# A helical minibinder for a bacterial UBP-type domain

An exposed isoleucine projects from a helix of the target, a bacterial UBP-type domain-containing protein, with hydrophobic neighbours beside it and charged residues farther out. All structures and binding effects described here were computed rather than measured.

Target sequence: MAQECAHLDQIRITDTDKHVCEDCVKTGSSWVHLRLCLSCGHVGCCDSSPNRHASKHFITSGHPLVRSIEAGESWVWCYVDRVVAGELAE

Starting binder, 66 residues: GDDDDDDDDDEARQRKRIIKEFARNLKKPLDEGGDDDDVKDKIDMLLDVLDEKDPELKEEVEDILS

This is the structural model for those sequences.
């Protein structure tokens, strides 16, 4: 059952062929897992990564939703509501 | 106003509203006596990023969290 989230109308992009953290590659930094911004397609590193670029992108852009792009994961996270806001069909 | 349809201005206003909503959502568990390390971590990151990128919004967020 999906969690309640009032931001789902901001989804514009649901998939990517990118496989790197776009910000980490500029500095040669590492990441653990990747998140796709569902508003603009930015791919950033997760909060377990040293730089946490996906969360920083949320704060600087205001785009509230990311999805995991790790194999076997389909969940959508809403930073604003701090909930799993749903899943994207495979 | 036909020129009022500038998407950049609307996106900036929406970003600010969303970030303030995020701050209010962090404020609730903070006030309710939850000593949640994740909430405190998110507040620290929020203020640190805004200090660098948008100091005026940082001040507004600090007012929300106070």
């Amino acid at each position: 059952m999906a969690q309640e989230c009032a931001h789902l109308d901001q989804i514009r992009i649901t998939d990517t062929d990118k496989h790197v953290c776009e910000d980490c590659v500029k500095t040669g930094s590492s990441w653990v897992h990747l998140r796709l911004c569902l508003s603009c397609g930015h791919v950033g590193c997760c909060d377990s990564s040293p730089n946490r670029h996906a969360s920083k992108h949320f704060i600087t852009s205001g785009h509230p939703l990311v999805r995991s792009i790790e194999a076997g994961e389909s969940w959508v996270w809403c930073y604003v509501d701090r909930v799993v806001a749903g899943e994207l069909a495979e | 106003g036909d020129d009022d349809d500038d998407d950049d201005d609307d996106e900036a206003r929406q970003r600010k509203r969303i970030i303030k909503e995020f701050a209010r959502n962090l404020k609730k568990p903070l006030d309710e006596g939850g000593d949640d390390d994740d909430v405190k971590d998110k507040i620290d990151m929020l203020l640190d990023v805004l200090d660098e990128k948008d100091p005026e919004l940082k001040e507004e967020v600090e007012d929300i969290l106070s």

That isoleucine, target I59, initially met binder I19 from helix 1 and M45, L46, V49 and L50 from helix 2. Nearby, binder F22 lay against target F58, Y79 and V80. Each variant was made from, and compared with, the best design so far, called the working design.

## 1. R15M, L26I, K42T

Together, R15M, L26I and K42T weakened predicted binding. Binder M15 and I26 kept their predecessors' packing, but T42 lost the lysine's salt bridge to target D47, and binder D38 lost its bridge to target R82. The missing charge pairs may explain the decline.

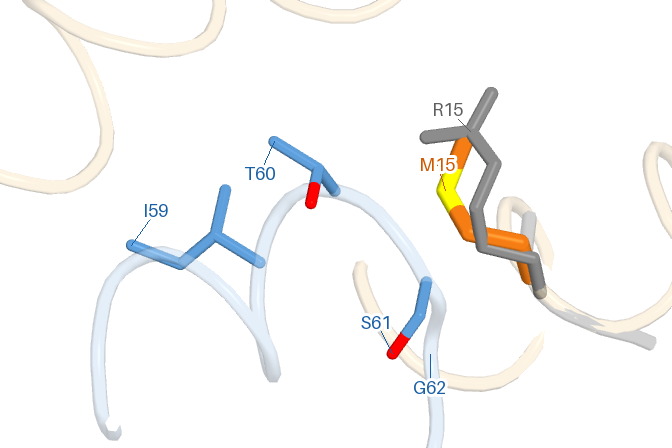
R15M near target I59, T60, S61 and G62, with the old side chain gray, the new one orange and target residues blue. In every panel, a dashed line is a polar contact in that particular model; the text goes by what most predictions agree on, which may be fewer bonds.

## 2. Q14V, I18L, P29D

The binder was modified through Q14V, I18L and P29D, and its predicted affinity held about steady. On helix 1, V14 gave up a hydrogen bond to target Q10, L18 shifted from target G62 to P64 and V80, and D29 paired with target R82. Gains and losses perhaps cancelled.

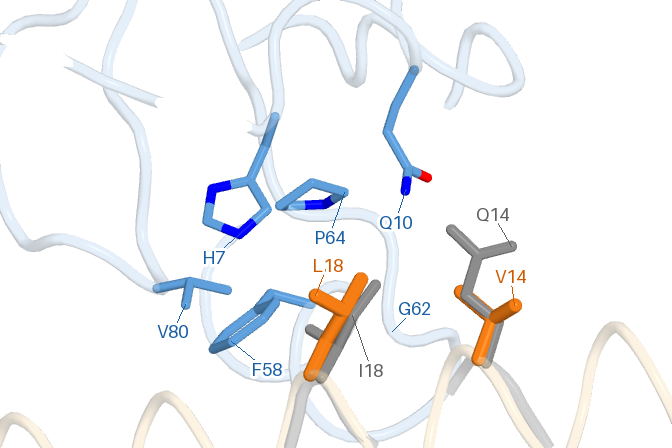
I18L and Q14V near target Q10, G62, P64 and V80.

## 3. E21L, L26R, L50F

With E21L, L26R and L50F, modelled binding appeared greatly diminished, and the binder could not be placed reliably. Leucine could not supply binder E21's hydrogen bond to target H7. Arginine may also have repelled target R82, and phenylalanine may have crowded target I59.

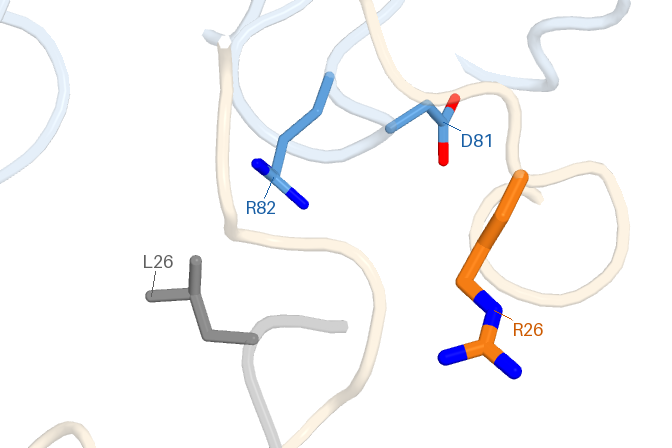
L26R laid onto the earlier pose, beside target D81 and R82.

## 4. Q14F, L46M, K53Y

The Q14F, L46M, K53Y variant was predicted to bind about as well as before. Binder F14 traded a hydrogen bond to target Q10 for packing, M46 stayed against target I59, and Y53 hydrogen-bonded to the backbone of target T60. These larger or longer side chains brought no net benefit and were not kept.

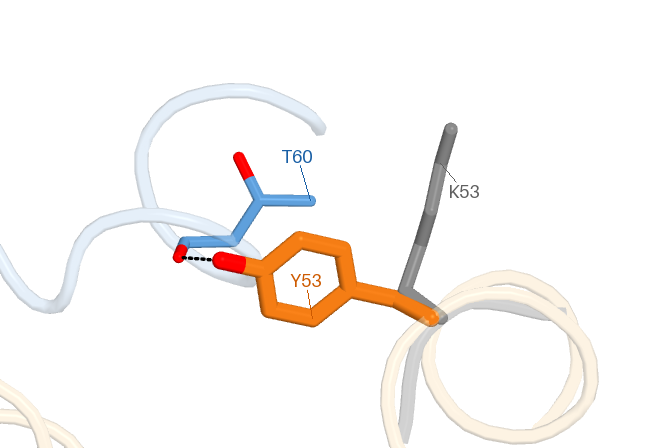
K53Y beside target T60.

## 5. N25L, V39A

Predicted affinity after N25L and V39A was greatly reduced, with no dependable bound arrangement. Binder N25 had hydrogen-bonded to the backbone of target V80, which a leucine side chain cannot do. Since binder V39 had only grazed target R82, that bond is the likelier loss, though alanine could have loosened the binder's fold.

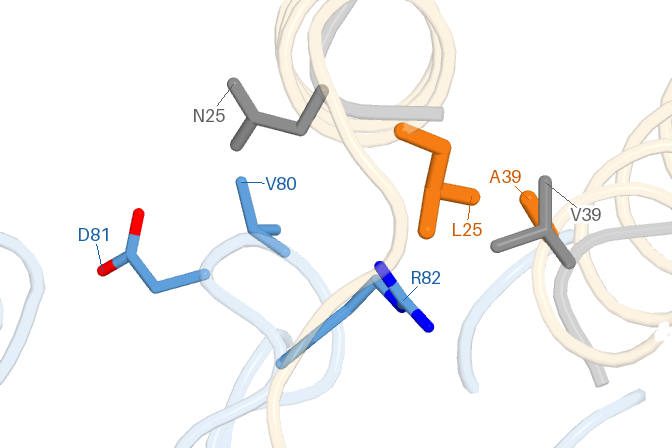
N25L and V39A laid onto the earlier pose, near target V80, D81 and R82.

## 6. F22Y, G33N

F22Y and G33N improved predicted binding, and this variant became the working design. Binder Y22 kept the aromatic packing against target F58, Y79 and V80, while loop position 33 still made no lasting contact. On helix 2, M45 replaced V49 against target K56, and K53 left target T60. These contacts do not clearly explain the gain.

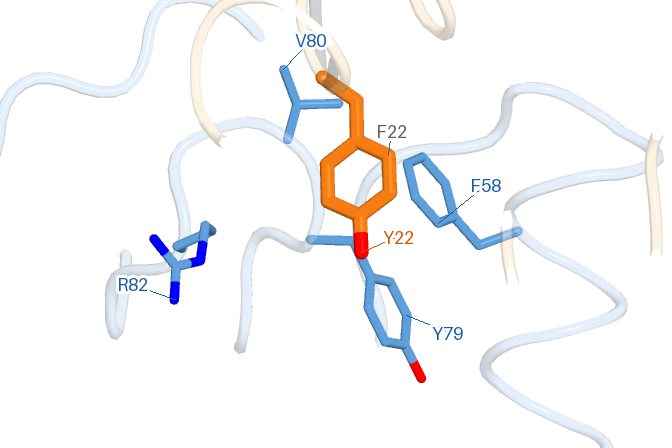
F22Y among target F58, Y79, V80 and R82.

## 7. I18M, P29A, M45L

Through I18M, P29A and M45L, predicted affinity rose, and all three joined the working design. Where binder I18 had met only target G62, the longer, flexible methionine also reached H7, P64 and V80. Binder L45 retained target R52, K56 and I59 but lost S55, V49 regained target K56, and A29 remained peripheral. Methionine's reach is a plausible cause, though it was not tested alone.

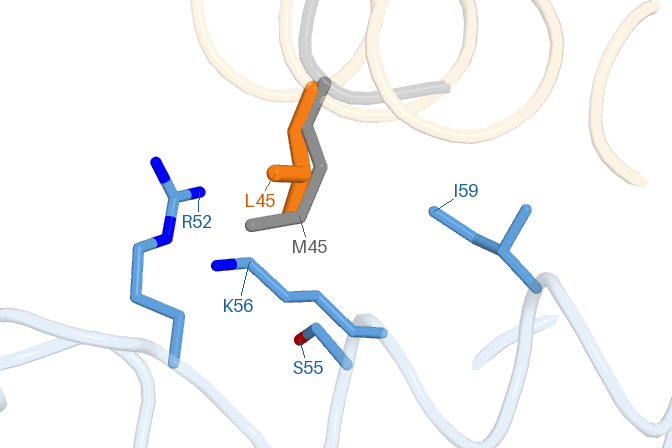
M45L among target R52, S55, K56 and I59.

## 8. L45K, L46Q, V49Y

In the presence of L45K, L46Q and V49Y, computed binding appeared far weaker, and the binder's placement was uncertain. The replaced helix 2 residues had all covered target I59. Polar or bulkier groups probably suited it poorly, and lysine would have faced the target's positive R52 and K56.

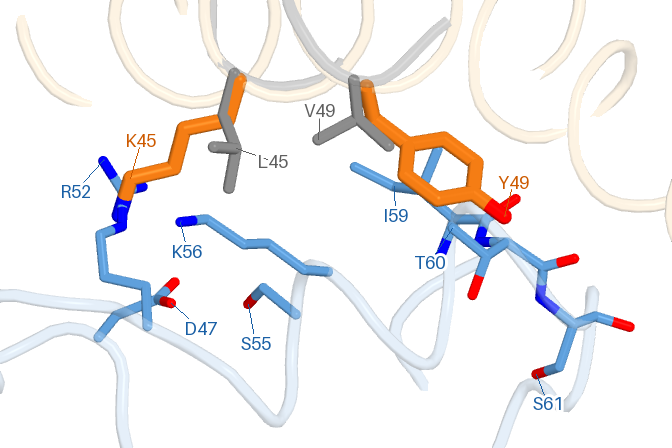
V49Y and L45K laid onto the earlier pose, near target R52, K56 and I59.

## 9. Q14R, I19L

For the Q14R, I19L variant, predicted binding was little different, so the working design stood. Binder Q14 had by now only brushed target Q10, whereas R14 hydrogen-bonded to it and to the backbone of target S61 and G62. Binder L19 preserved the packing against target F58 and I59. Exposed hydrogen bonds compete with water, which may explain their small return.

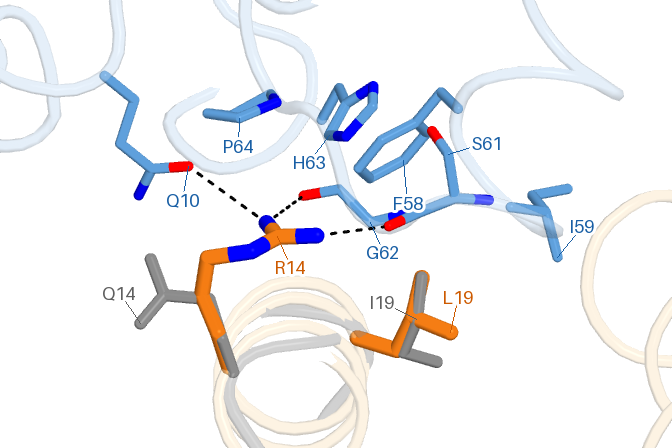
I19L and Q14R near target Q10, F58, I59, S61 and G62.

## 10. Y22E, A29T

Expected affinity after Y22E and A29T was much lower, and no convincing complex emerged. Binder Y22 had rested on target F58, Y79, V80 and R82, while A29 had hardly reached the target. Replacing the ring with a carboxylate on this largely nonpolar patch probably did most of the harm.

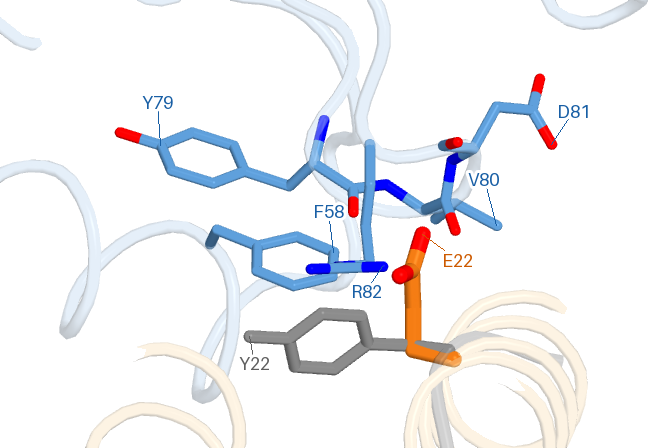
Y22E laid onto the earlier pose, among target F58, Y79, V80, D81 and R82.

## 11. E21R, L46M

E21R and L46M weakened predicted binding. Binder R21 still met target V80 but lost glutamate's hydrogen bond to target H7, and binder Y22 parted from target R82. Binder M46 stayed on target I59 and had been tolerated in variant 4, which points toward E21R.

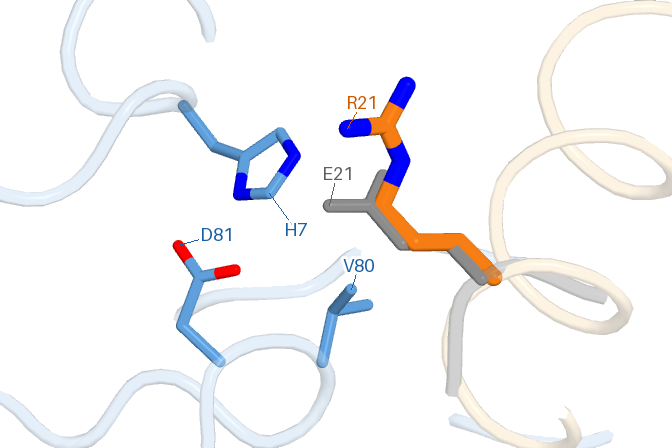
E21R beside target H7, V80 and D81.

## 12. D41N, L45N, L46R

The binder was altered through D41N, L45N and L46R, and its predicted affinity fell sharply, leaving no trustworthy pose. These substitutions removed the charge that paired with target R52 and the leucines beside target I59. As in variant 8, making this face of helix 2 polar probably spoiled its fit.

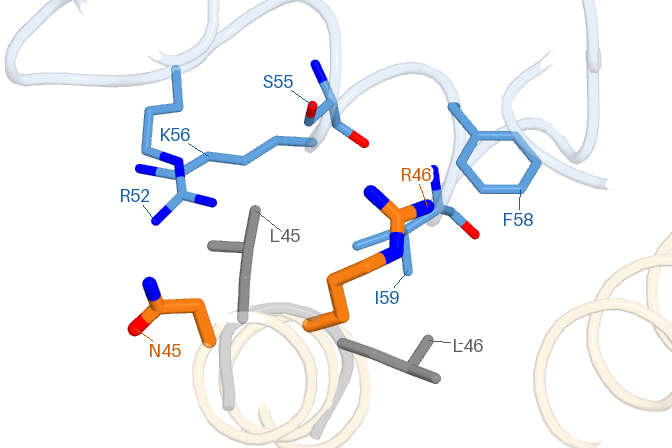
L46R and L45N laid onto the earlier pose, near target R52, K56, F58 and I59.

## 13. I19E, N25A

With I19E and N25A, modelled binding appeared greatly diminished. Binder E19 kept target I59 but lost F58, and A25 lost the hydrogen bond to the target V80 backbone. A charge on a hydrophobic surface and a missing polar anchor could each have contributed, the latter echoing variant 5.

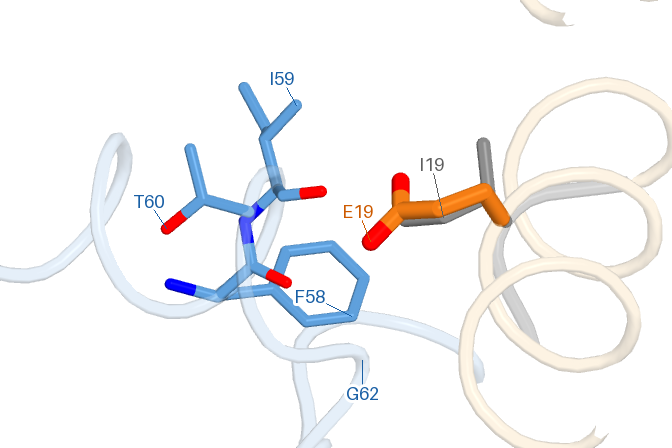
I19E near target F58, I59, T60 and G62.

## 14. R15I, M18L, L45I

The R15I, M18L, L45I variant was predicted to bind far worse. In the working design, binder R15 hydrogen-bonded to the backbone of target I59 and T60, which isoleucine could not do. Binder L18 kept only target V80, I45 lost target I59, and E21 lost its bond to target H7. Side-chain shape may thus have mattered even in the conservative swaps.

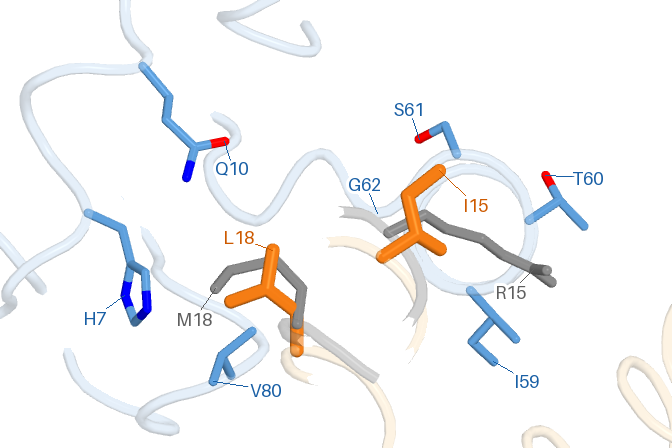
M18L and R15I near target H7, I59, T60, G62 and V80.

## 15. E21K, D41G

Predicted affinity after E21K and D41G was reduced. Binder K21 gained a salt bridge to target D81 but gave up the bond to H7. On helix 2, G41 lost the bridge to target R52, and K42 the one to target D47. The new charge pair apparently could not repay these losses.

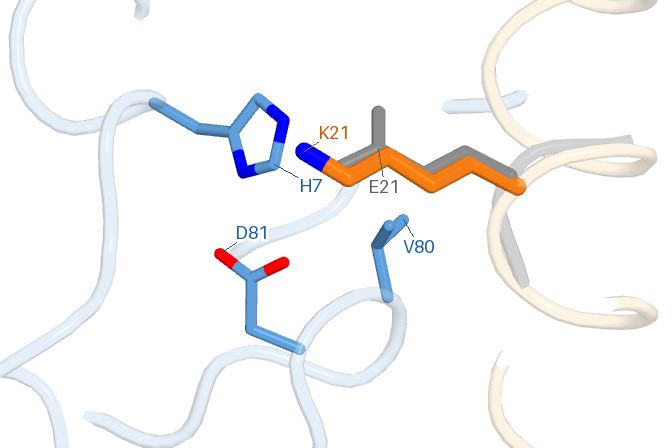
E21K beside target H7, V80 and D81.

## 16. R15V, E21T, A29T

R15V, E21T and A29T greatly weakened predicted binding. Binder V15 lost the bonds to the backbone of target I59 and T60, T21 lost the bond to target H7, and M18 slipped off target P64. Binder T29 gained a hydrogen bond to target R82, seemingly too little to offset shortening the other two side chains.

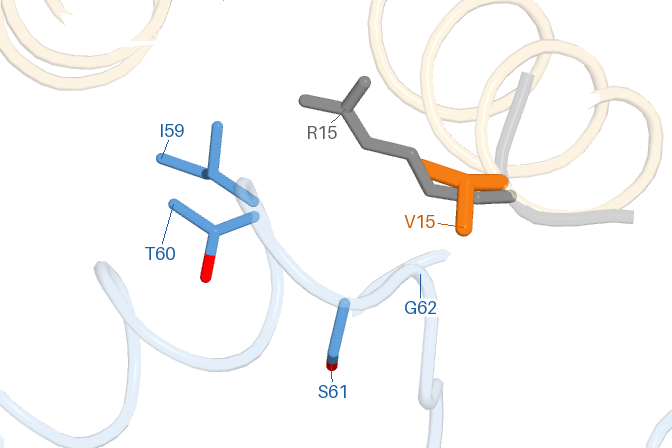
R15V near target I59, T60, S61 and G62.

## 17. R15G, Y22L, D38W

Through R15G, Y22L and D38W, predicted affinity fell steeply. Binder G15 lost its hold on the target, and L22 kept only target F58. Binder M18 and I19 also shed contacts, suggesting that helix 1 had loosened. New contacts from binder W38 and D36 to target R82 did not rescue the variant.

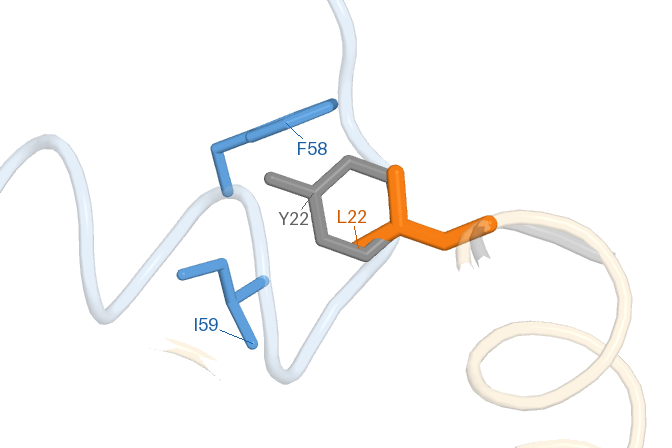
Y22L near target F58 and I59, with the old binder laid onto the new pose.

## The final design

The best design overall was variant 7, carrying I18M, F22Y, P29A, G33N and M45L. It was predicted to bind better than the start, with a confidently modelled interface.

Final sequence: GDDDDDDDDDEARQRKRMIKEYARNLKKALDENGDDDDVKDKIDLLLDVLDEKDPELKEEVEDILS

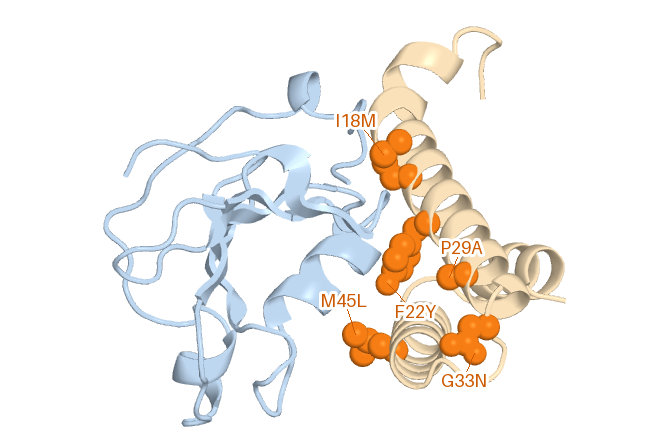
The final complex, with the target pale blue, the binder pale orange and side chains that differ from the start as orange spheres.

## What this target wants

Because substitutions always came in groups, preferences at single positions are inferences. The predictions favor a hydrophobic centre: an aromatic ring at binder position 22 against target F58, Y79 and V80, methionine at 18 reaching target H7 and P64, and aliphatic residues at binder 19, 45, 46, 49 and 50 around target I59.

Around that centre, they favor binder R15 and N25 bonding to the target backbone, and binder E21 bonding to target H7 despite the like charge of target D81. On helix 2, they favor D41 and K42 pairing with target R52 and D47, respectively. Binder position 14 accepted varied side chains.

The predictions argue against charged or strongly polar residues at binder 19, 22, 45 and 46, and against trading the established polar anchors for new contacts at the rim.